The target is a VOC domain-containing protein from Novosphingobium.

Target sequence: MITTGTCQIAYFVPDVHAAALRHHQMFGSGPYYVLDEVSLPFCEYRGEPARWSISSAFGQWGDIQVEFMQQNDALPSFLYDVFPAGSGRYGLHHLAITVPDLRAAADEMVRDGHDIALNARMDNGIEAMLIDTIAENGHMIELYQDCAPLRDFYDFVRAQSIGFDGTDPVRSFPAAG

Starting minibinder sequence: SDDDESDATKRNMALALLELMILMYKYKKEKVEEAEEAGEDEEEIEEAKESTKEFYKIIQAYAKKHGLEEELAAS

Here is the predicted structure of the unmutated complex.
């Protein structure tokens, strides 16, 4: 099966802008790119169509991309599966792995007894499945389909960190008017 | 109306990804121009140009799907 390590670590946080800024201040990571109020064109939560209001921030920290996620509604979700709504708990939600064949990797993990918590696709062609490994690891594993849009995104975020001098460390989209 | 508000909301969410993709596209174009100016390997430059063209097609299709052609043209 998969022999490559994680390329992204993802945290569930109450405020993605604050979390990204704090991580930058603490570790020099970034710059961070924030997608406020993003909705996915295809999204299934545990096999059922789902929609959430989620903000995400992405920034580079050495060889690892850091993702922060904020849920803006209270609907049941893959985020609250790890950190129950109303509990006040936040933290490491998943580690992401890029795989050559998403369906084959996910089928293998399901065969080994794990549920698929999220099956999602973006309009730009990026596809991912979150696998519920909470009982074993305390967090989930995200499987990304290896594809050009995904590699372009990872390359872009990493490239922006090279020579980064700390100015404008959190960059929101859509851009503020 | 609920339909009008929902459409505007969906368009604003789509705008976020569009703006990020446009920034990525400008970066890819910049890298191709830098490679040309530095006289890097011609075959690699042509591959990067093709990758950049394919990325722009994704942006165009996305903008068309979400009614953001004017926003793309203004960028």
């Amino acid at each position: 099966m998969i022999t490559t390590g994680t390329c992204q670590i993802a945290y569930f946080v109450p405020d993605v802008h604050a979390a990204a800024l704090r991580h930058h201040q603490m570790f020099g990571s970034g710059p961070y790119y924030v997608l406020d109020e993003v909705s996915l064109p295809f999204c299934e939560y545990r096999g059922e169509p789902a929609r959430w209001s989620i903000s995400s921030a992405f920034g580079q920290w050495g060889d690892i991309q850091v993702e922060f996620m904020q849920q803006n509604d209270a609907l049941p979700s893959f985020l609250y599966d790890v950190f129950p709504a109303g509990s006040g708990r936040y933290g490491l939600h998943h580690l992401a792995i890029t795989v050559p064949d998403l369906r084959a990797a996910a089928d293998e993990m399901v065969r080994d007894g794990h549920d698929i918590a999220l099956n999602a696709r973006m309009d730009n062609g990026i596809e991912a499945m979150l696998i519920d490994t909470i009982a074993e690891n305390g967090h989930m594993i995200e499987l990304y389909q290896d594809c050009a849009p995904l590699r372009d995104f990872y390359d872009f975020v990493r490239a922006q960190s090279i020579g980064f001098d700390g100015t404008d460390p959190v960059r929101s989209f859509p851009a503020a008017g | 109306s609920d339909d009008d508000e929902s459409d505007a909301t969906k368009r604003n969410m789509a705008l976020a990804l569009l703006e990020l993709m446009i920034l990525m596209y400008k970066y890819k174009k910049e890298k191709v121009e830098e490679a040309e100016e530095a006289g890097e390997d011609e075959e690699e430059i042509e591959e990067a140009k093709e990758s950049t063209k394919e990325f722009y097609k994704i942006i165009q299709a996305y903008a068309k799907k979400h009614g953001l052609e004017e926003e793309l043209a203004a960028s």

All structures and binding changes described here came from computational prediction of each variant's interface, and none was measured.

## Round 1

p.Leu20Tyr + p.Met24Gln + p.Ala38Glu was predicted to be strongly deleterious, so the starting design remained the parent sequence, the best so far. Binder Leu20 had rested against target Leu35 and Phe173, and Met24 against target Asp152, Phe153 and Phe156; Ala38 had no consistent partner. The variant could not be placed reliably, perhaps because added bulk and polarity suited this largely hydrophobic patch poorly.

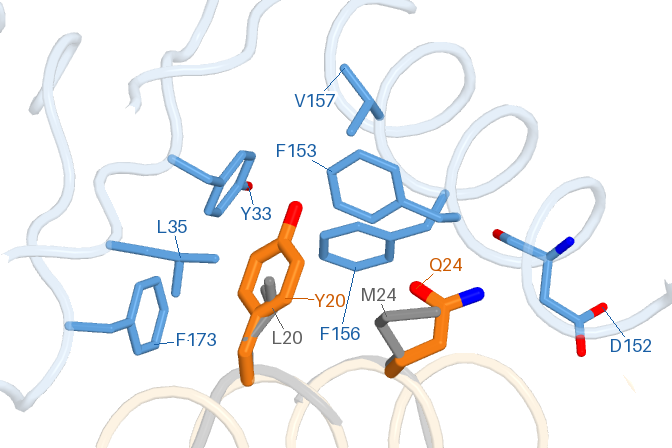
p.Leu20Tyr and p.Met24Gln overlaid on the parent's pose near target Leu35, Phe153, Phe156 and Phe173, with old side chains gray, new ones orange and target residues blue. Each close-up shows one of several predicted models, with close polar atoms joined by dashes; some don't hold up in repeat predictions, and the text doesn't count them.

## Round 2

p.Met13Lys + p.Glu19Met was predicted to be neutral and was not kept. Binder position 13 traded target Glu37 and Ser39 for Asp36. Met19 lay against target Phe173 and Pro174, as the glutamate had, but lacked its hydrogen bond to the target's Ala175 backbone, suggesting that this bond was dispensable.

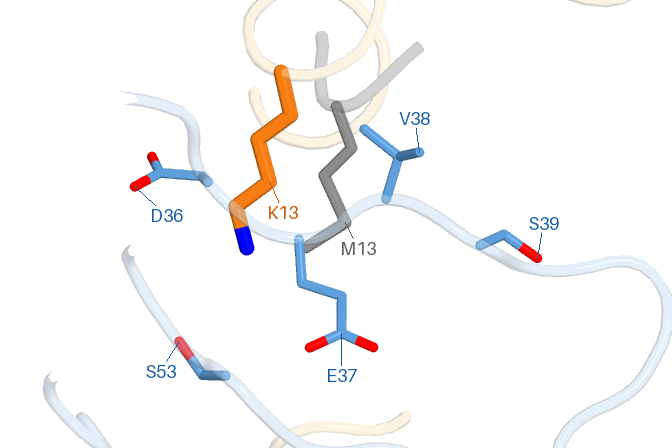
p.Met13Lys beside target Asp36, Glu37 and Ser39.

## Round 3

With p.Met24Glu + p.Lys28Glu + p.Ile58Phe, the modelled interface deteriorated sharply, and the parent sequence stood. Binder Lys28 had formed a salt bridge with target Asp152, and Ile58 had touched target Asn124. No dependable pose emerged. Placing two carboxylates near the target's Asp152 plausibly replaced attraction with repulsion.

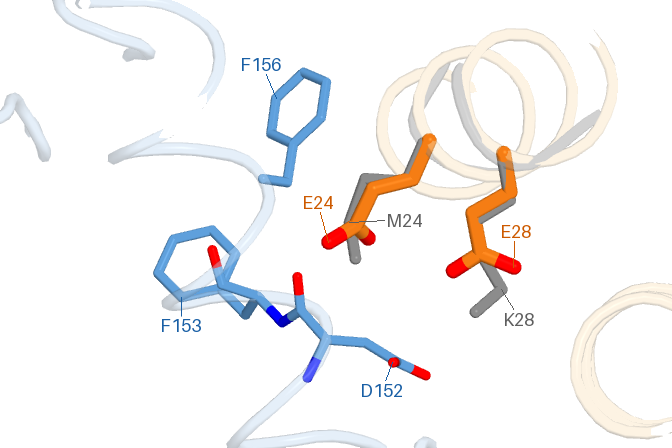
p.Met24Glu and p.Lys28Glu overlaid on the parent's pose near target Asp152, Phe153 and Phe156.

## Round 4

p.Leu15Gln + p.Leu17Phe + p.Leu20Val gave a much poorer predicted binder and was discarded. These first-helix leucines had contacted the target at Pro174 (Leu15), Met122 (Leu17), and Leu35 and Phe173 (Leu20). The variant's position was uncertain, so no single change could be blamed, though the shorter valine may have left a gap.

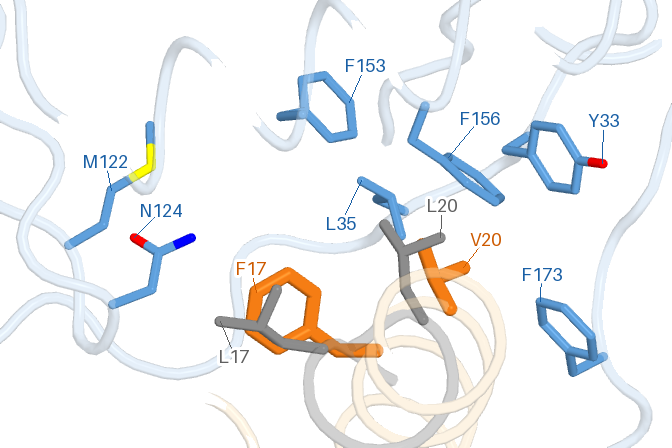
p.Leu20Val and p.Leu17Phe near target Leu35, Met122, Asn124 and Phe173.

## Round 5

Predicted binding was far weaker after p.Leu23Trp + p.Tyr62Asn, and neither change was retained. Binder Trp23 kept the leucine's contacts with target Phe156 and Phe173 and added Tyr33. On the second helix, Asn62 only grazed target Asp123, against which the tyrosine had packed. That loss, or crowding by the large indole, may have outweighed the added contact.

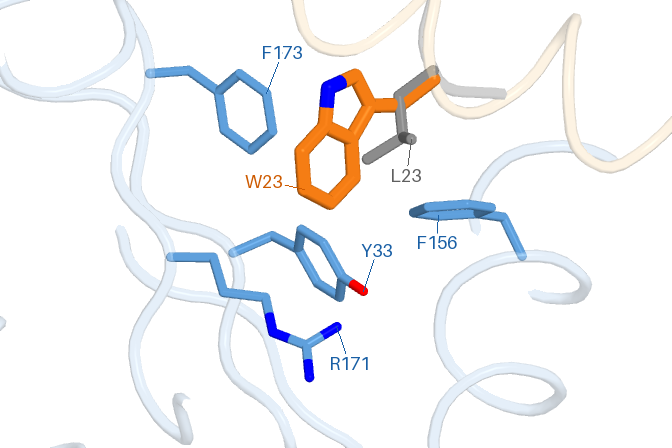
p.Leu23Trp among target Tyr33, Phe156 and Phe173.

## Round 6

p.Met13Phe + p.Leu17Phe + p.Glu19Leu was predicted to be beneficial, and this variant became the parent sequence. Binder position 13 shifted from target Glu37 and Ser39 to Leu35, Val38 and Ser39. Phe17 held target Met122 and also reached Asn124, while Leu19 stayed on target Phe173 and Pro174 without the glutamate's hydrogen bond. Broader nonpolar packing probably helped, although the credit belonged to the set.

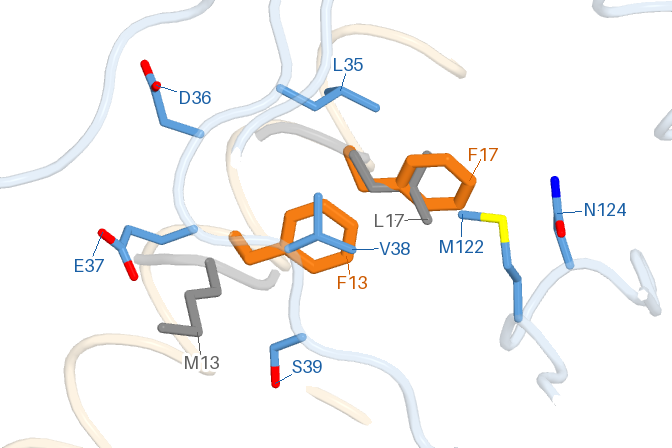
p.Met13Phe and p.Leu17Phe near target Leu35, Val38, Ser39, Met122 and Asn124.

## Round 7

p.Phe13Ser + p.Lys28Leu made a poorer predicted binder and was dropped. Binder Ser13 touched target Val38 and hydrogen-bonded to the Ser39 backbone, but did not reach Leu35. Leu28 made no lasting contact where the lysine had paired with target Asp152. The new hydrogen bond apparently could not repay the lost packing and salt bridge.

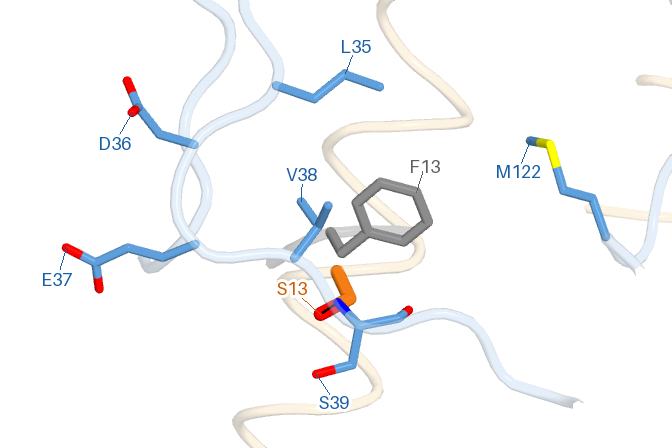
p.Phe13Ser beside target Leu35, Val38 and Ser39.

## Round 8

The modelled interface improved with p.Ala16Gly + p.Tyr27Trp, and both changes were carried forward. Binder Trp27 covered target Phe156 and Ala159, like the tyrosine, and extended to Asp155. Ala16 had sat on target Phe173, which Gly16 merely brushed. Meanwhile, binder Phe13 moved to target Asp36 and Glu37, and Phe17 gained target Leu35. The broader ring may have covered the target's helix better, or glycine may have let the binder settle differently.

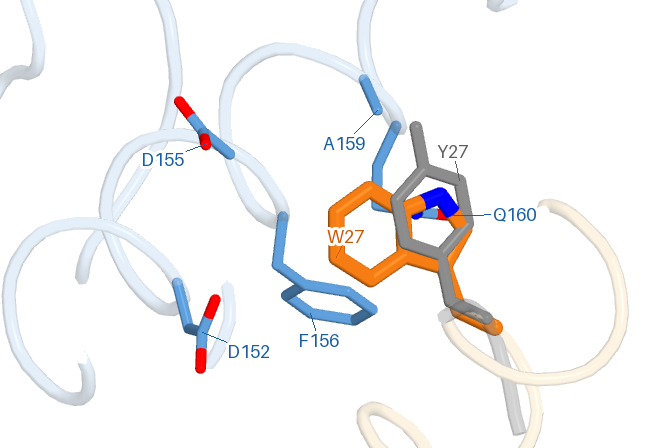
p.Tyr27Trp beside target Asp155, Phe156 and Ala159.

## Round 9

p.Met24Asp + p.Tyr62Phe was predicted to be highly deleterious and was set aside. No trustworthy binding arrangement was found. Binder position 62, previously against target Asp123, lost only a hydroxyl. Asp24 seemed the likelier cause, since it replaced a flexible hydrophobe with a negative charge beside the target's Asp152, Phe153 and Phe156.

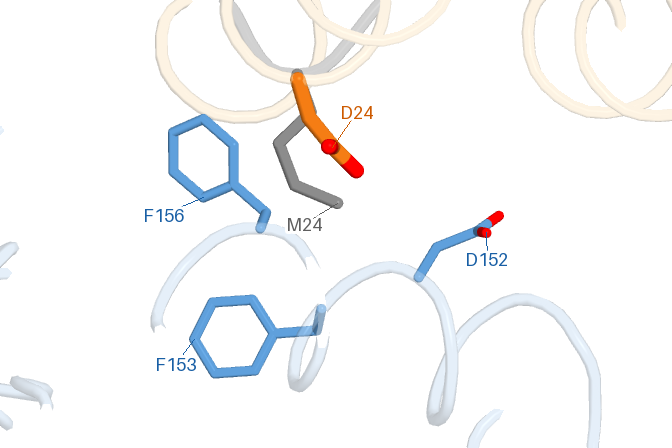
p.Met24Asp overlaid on the parent's pose near target Asp152, Phe153 and Phe156.

## Round 10

Predicted binding was essentially unchanged by p.Phe13Lys + p.Phe55Ser, so the parent sequence stayed. Binder Lys13 kept the phenylalanine's contact with target Asp36 but not Glu37, and position 55 only skimmed target Asp152 before and after. Neither ring appeared essential in this setting.

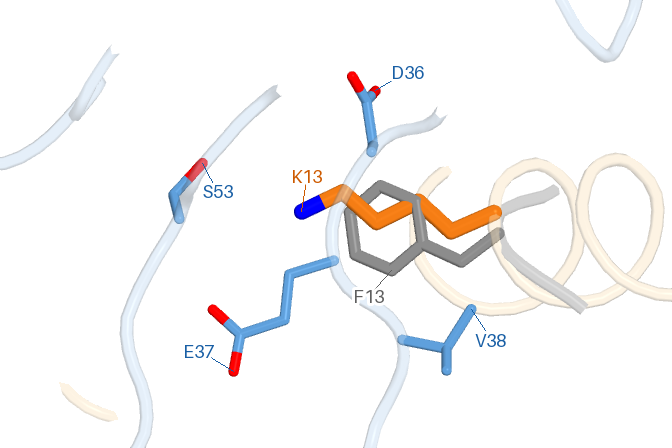
p.Phe13Lys near target Asp36, Glu37 and Val38.

## Round 11

p.Asp3Ser + p.Phe13Lys + p.Tyr62Val yielded a better predicted binder, which became the parent sequence. Binder Lys13 left target Asp36, lay along Glu37 and Ser39, and hydrogen-bonded to the Trp52 backbone. Val62 preserved the contact with target Asp123, position 3 still had no steady partner, and binder Glu5 now touched target Arg51. Lysine's reach and charge plausibly suited this acidic loop, but the same change had been part of a neutral pair in round 10, so its companions may have mattered.

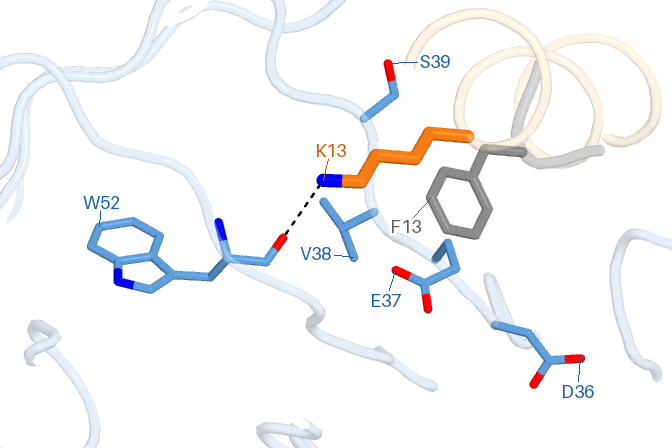
p.Phe13Lys near target Glu37, Ser39 and Trp52.

## Round 12

p.Lys10Asn + p.Leu19Met left the modelled interface about as good as before and was not adopted. Binder Asn10 hydrogen-bonded to target Arg51, where the lysine had been unengaged, while Glu5 lost its contact there. Met19 added target Phe173 and Ala175 to the leucine's Pro174. Extra contacts at these edges evidently brought no net gain.

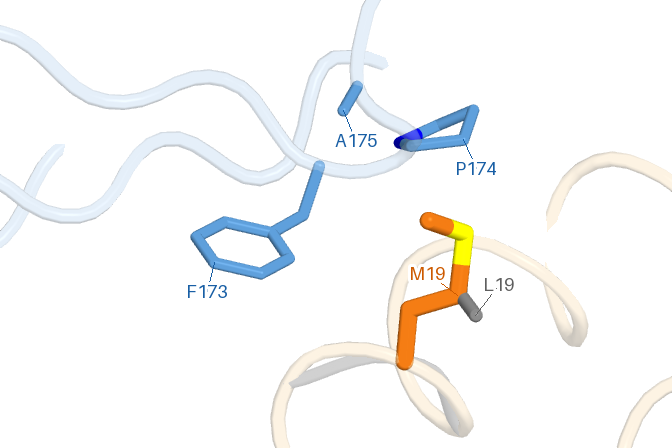
p.Leu19Met beside target Phe173, Pro174 and Ala175.

## Round 13

p.Lys13Asn + p.Ala14Tyr + p.Leu23Ala was predicted to be deleterious, and the parent sequence was retained. Binder Asn13 still met target Glu37 and Ser39 but lacked the hydrogen bond to Trp52. Tyr14, like the alanine, touched the target only lightly. Ala23 kept target Phe173 but lost Tyr33 and Phe156. Shortening the side chains at 13 and 23 probably cost more than the tyrosine offered.

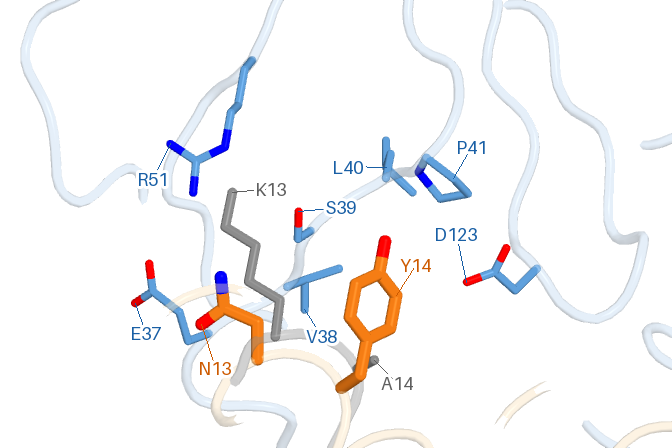
p.Lys13Asn and p.Ala14Tyr near target Glu37, Ser39, Pro41 and Asp123.

## Round 14

After p.Ser1Arg + p.Glu5Lys + p.Gly16Thr, predicted binding was weaker, and the variant was abandoned. Binder position 1 remained unengaged, and Lys5 lost the glutamate's contact with the positively charged target Arg51. Thr16 pressed on target Leu35, which glycine had hardly touched, while binder Phe17 lost Leu35 and Lys13 lost its bond to target Trp52. The branched threonine may have displaced its neighbors.

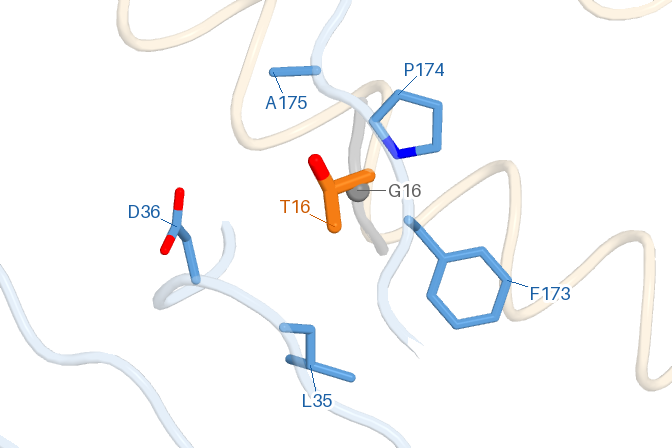
p.Gly16Thr near target Leu35, Phe173 and Pro174.

## Round 15

The modelled interface deteriorated greatly with p.Leu20Val + p.Lys28Tyr, leaving the parent sequence in place. Binder Val20 retained target Phe173 but not Tyr33 or Leu35. Tyr28 still touched target Asp152 but exchanged the salt bridge for a backbone hydrogen bond. As in round 4, valine may have been too short for the hydrophobic patch, here with a lost charge pair as well.

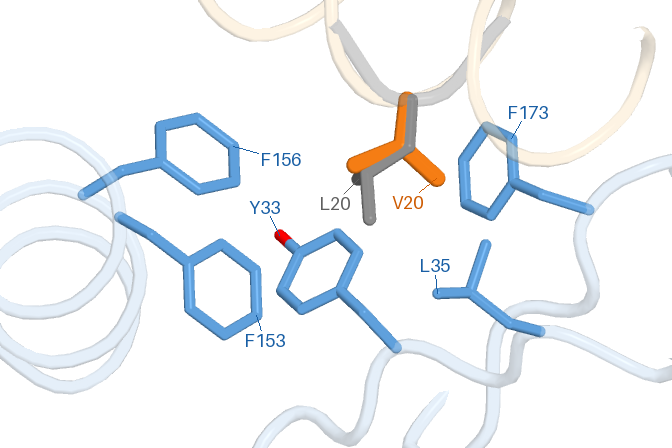
p.Leu20Val among target Tyr33, Leu35 and Phe173.

## Round 16

p.Asp4Gln + p.Phe17Val produced a far poorer predicted binder and was not pursued. Binder Asp4 had made only glancing contact with target Arg51, and Gln4 had no stable partner. Phe17 had spanned target Leu35, Met122, Asp123 and Asn124, whereas Val17 just brushed Leu35, Asp36 and Val38. Binder Lys13 also lost its bond to target Trp52. Removing the bridging ring was the more likely cause.

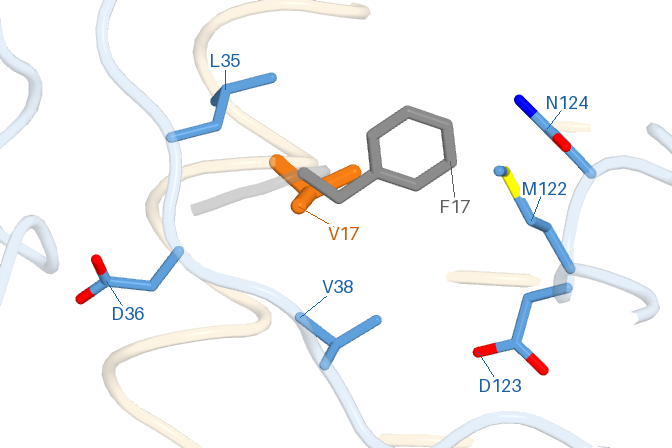
p.Phe17Val near target Leu35, Val38, Met122, Asp123 and Asn124.

## Round 17

p.Gly16Asn + p.Ile58Lys weakened predicted binding and was not carried forward. Binder Asn16 packed against target Leu35 and hydrogen-bonded to the Asp36 backbone, but Phe17 again lost Leu35. Position 58 moved from target Asn124 to Pro149. The echo of round 14 suggested that larger side chains at 16 competed with Phe17 for space.

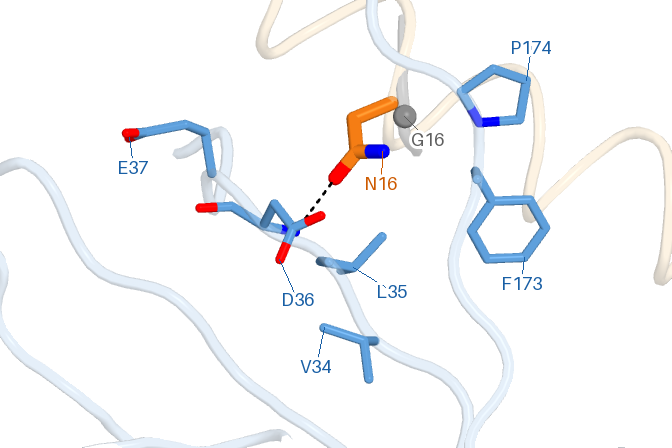
p.Gly16Asn near target Leu35, Asp36 and Phe173.

## The best design

The round 11 variant was the best overall, with a confidently modelled interface and much stronger predicted binding than the starting design. It carried p.Asp3Ser + p.Met13Lys + p.Ala16Gly + p.Leu17Phe + p.Glu19Leu + p.Tyr27Trp + p.Tyr62Val.

Final sequence: SDSDESDATKRNKALGFLLLMILMYKWKKEKVEEAEEAGEDEEEIEEAKESTKEFYKIIQAVAKKHGLEEELAAS

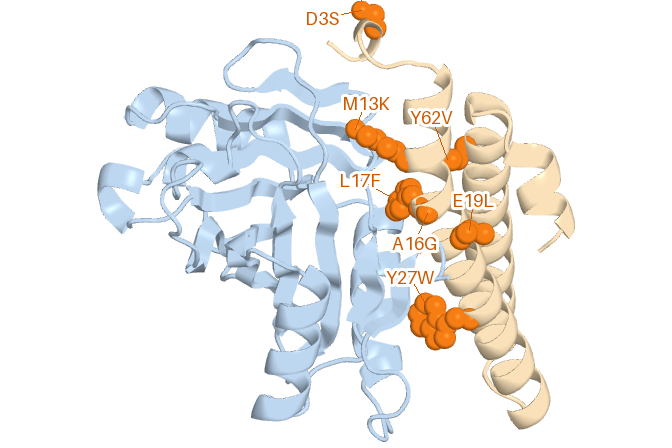
The final complex, with the target pale blue, the binder pale orange and side chains that differ from the start as orange spheres.

## What the predictions favored

Because changes always came in groups, preferences at single positions were inferences. The predictions favored a hydrophobic face on the binder's first helix: phenylalanine at 17 between target Leu35 and the Met122 to Asn124 stretch, leucines at 20 and 23 against target Tyr33 and Phe173, methionine at 24 against target Phe153 and Phe156, and tryptophan at 27 over target Phe156 and Ala159.

Around this core, they favored binder Lys28 paired with target Asp152, a small residue at 16, and a long or large one at 13, where lysine could reach the target's Trp52 backbone. On the second helix, binder Ile58 met target Asn124, while Val62, Lys65 and His66 gathered around target Asp123. Binder position 19 tolerated several side chains.

The predictions argued against polar or acidic residues at binder position 24, shorter side chains at 17, 20 or 23, larger polar ones at 16, and loss of the positive charge at 28. New hydrogen bonds did not rescue variants that also gave up core packing or that salt bridge.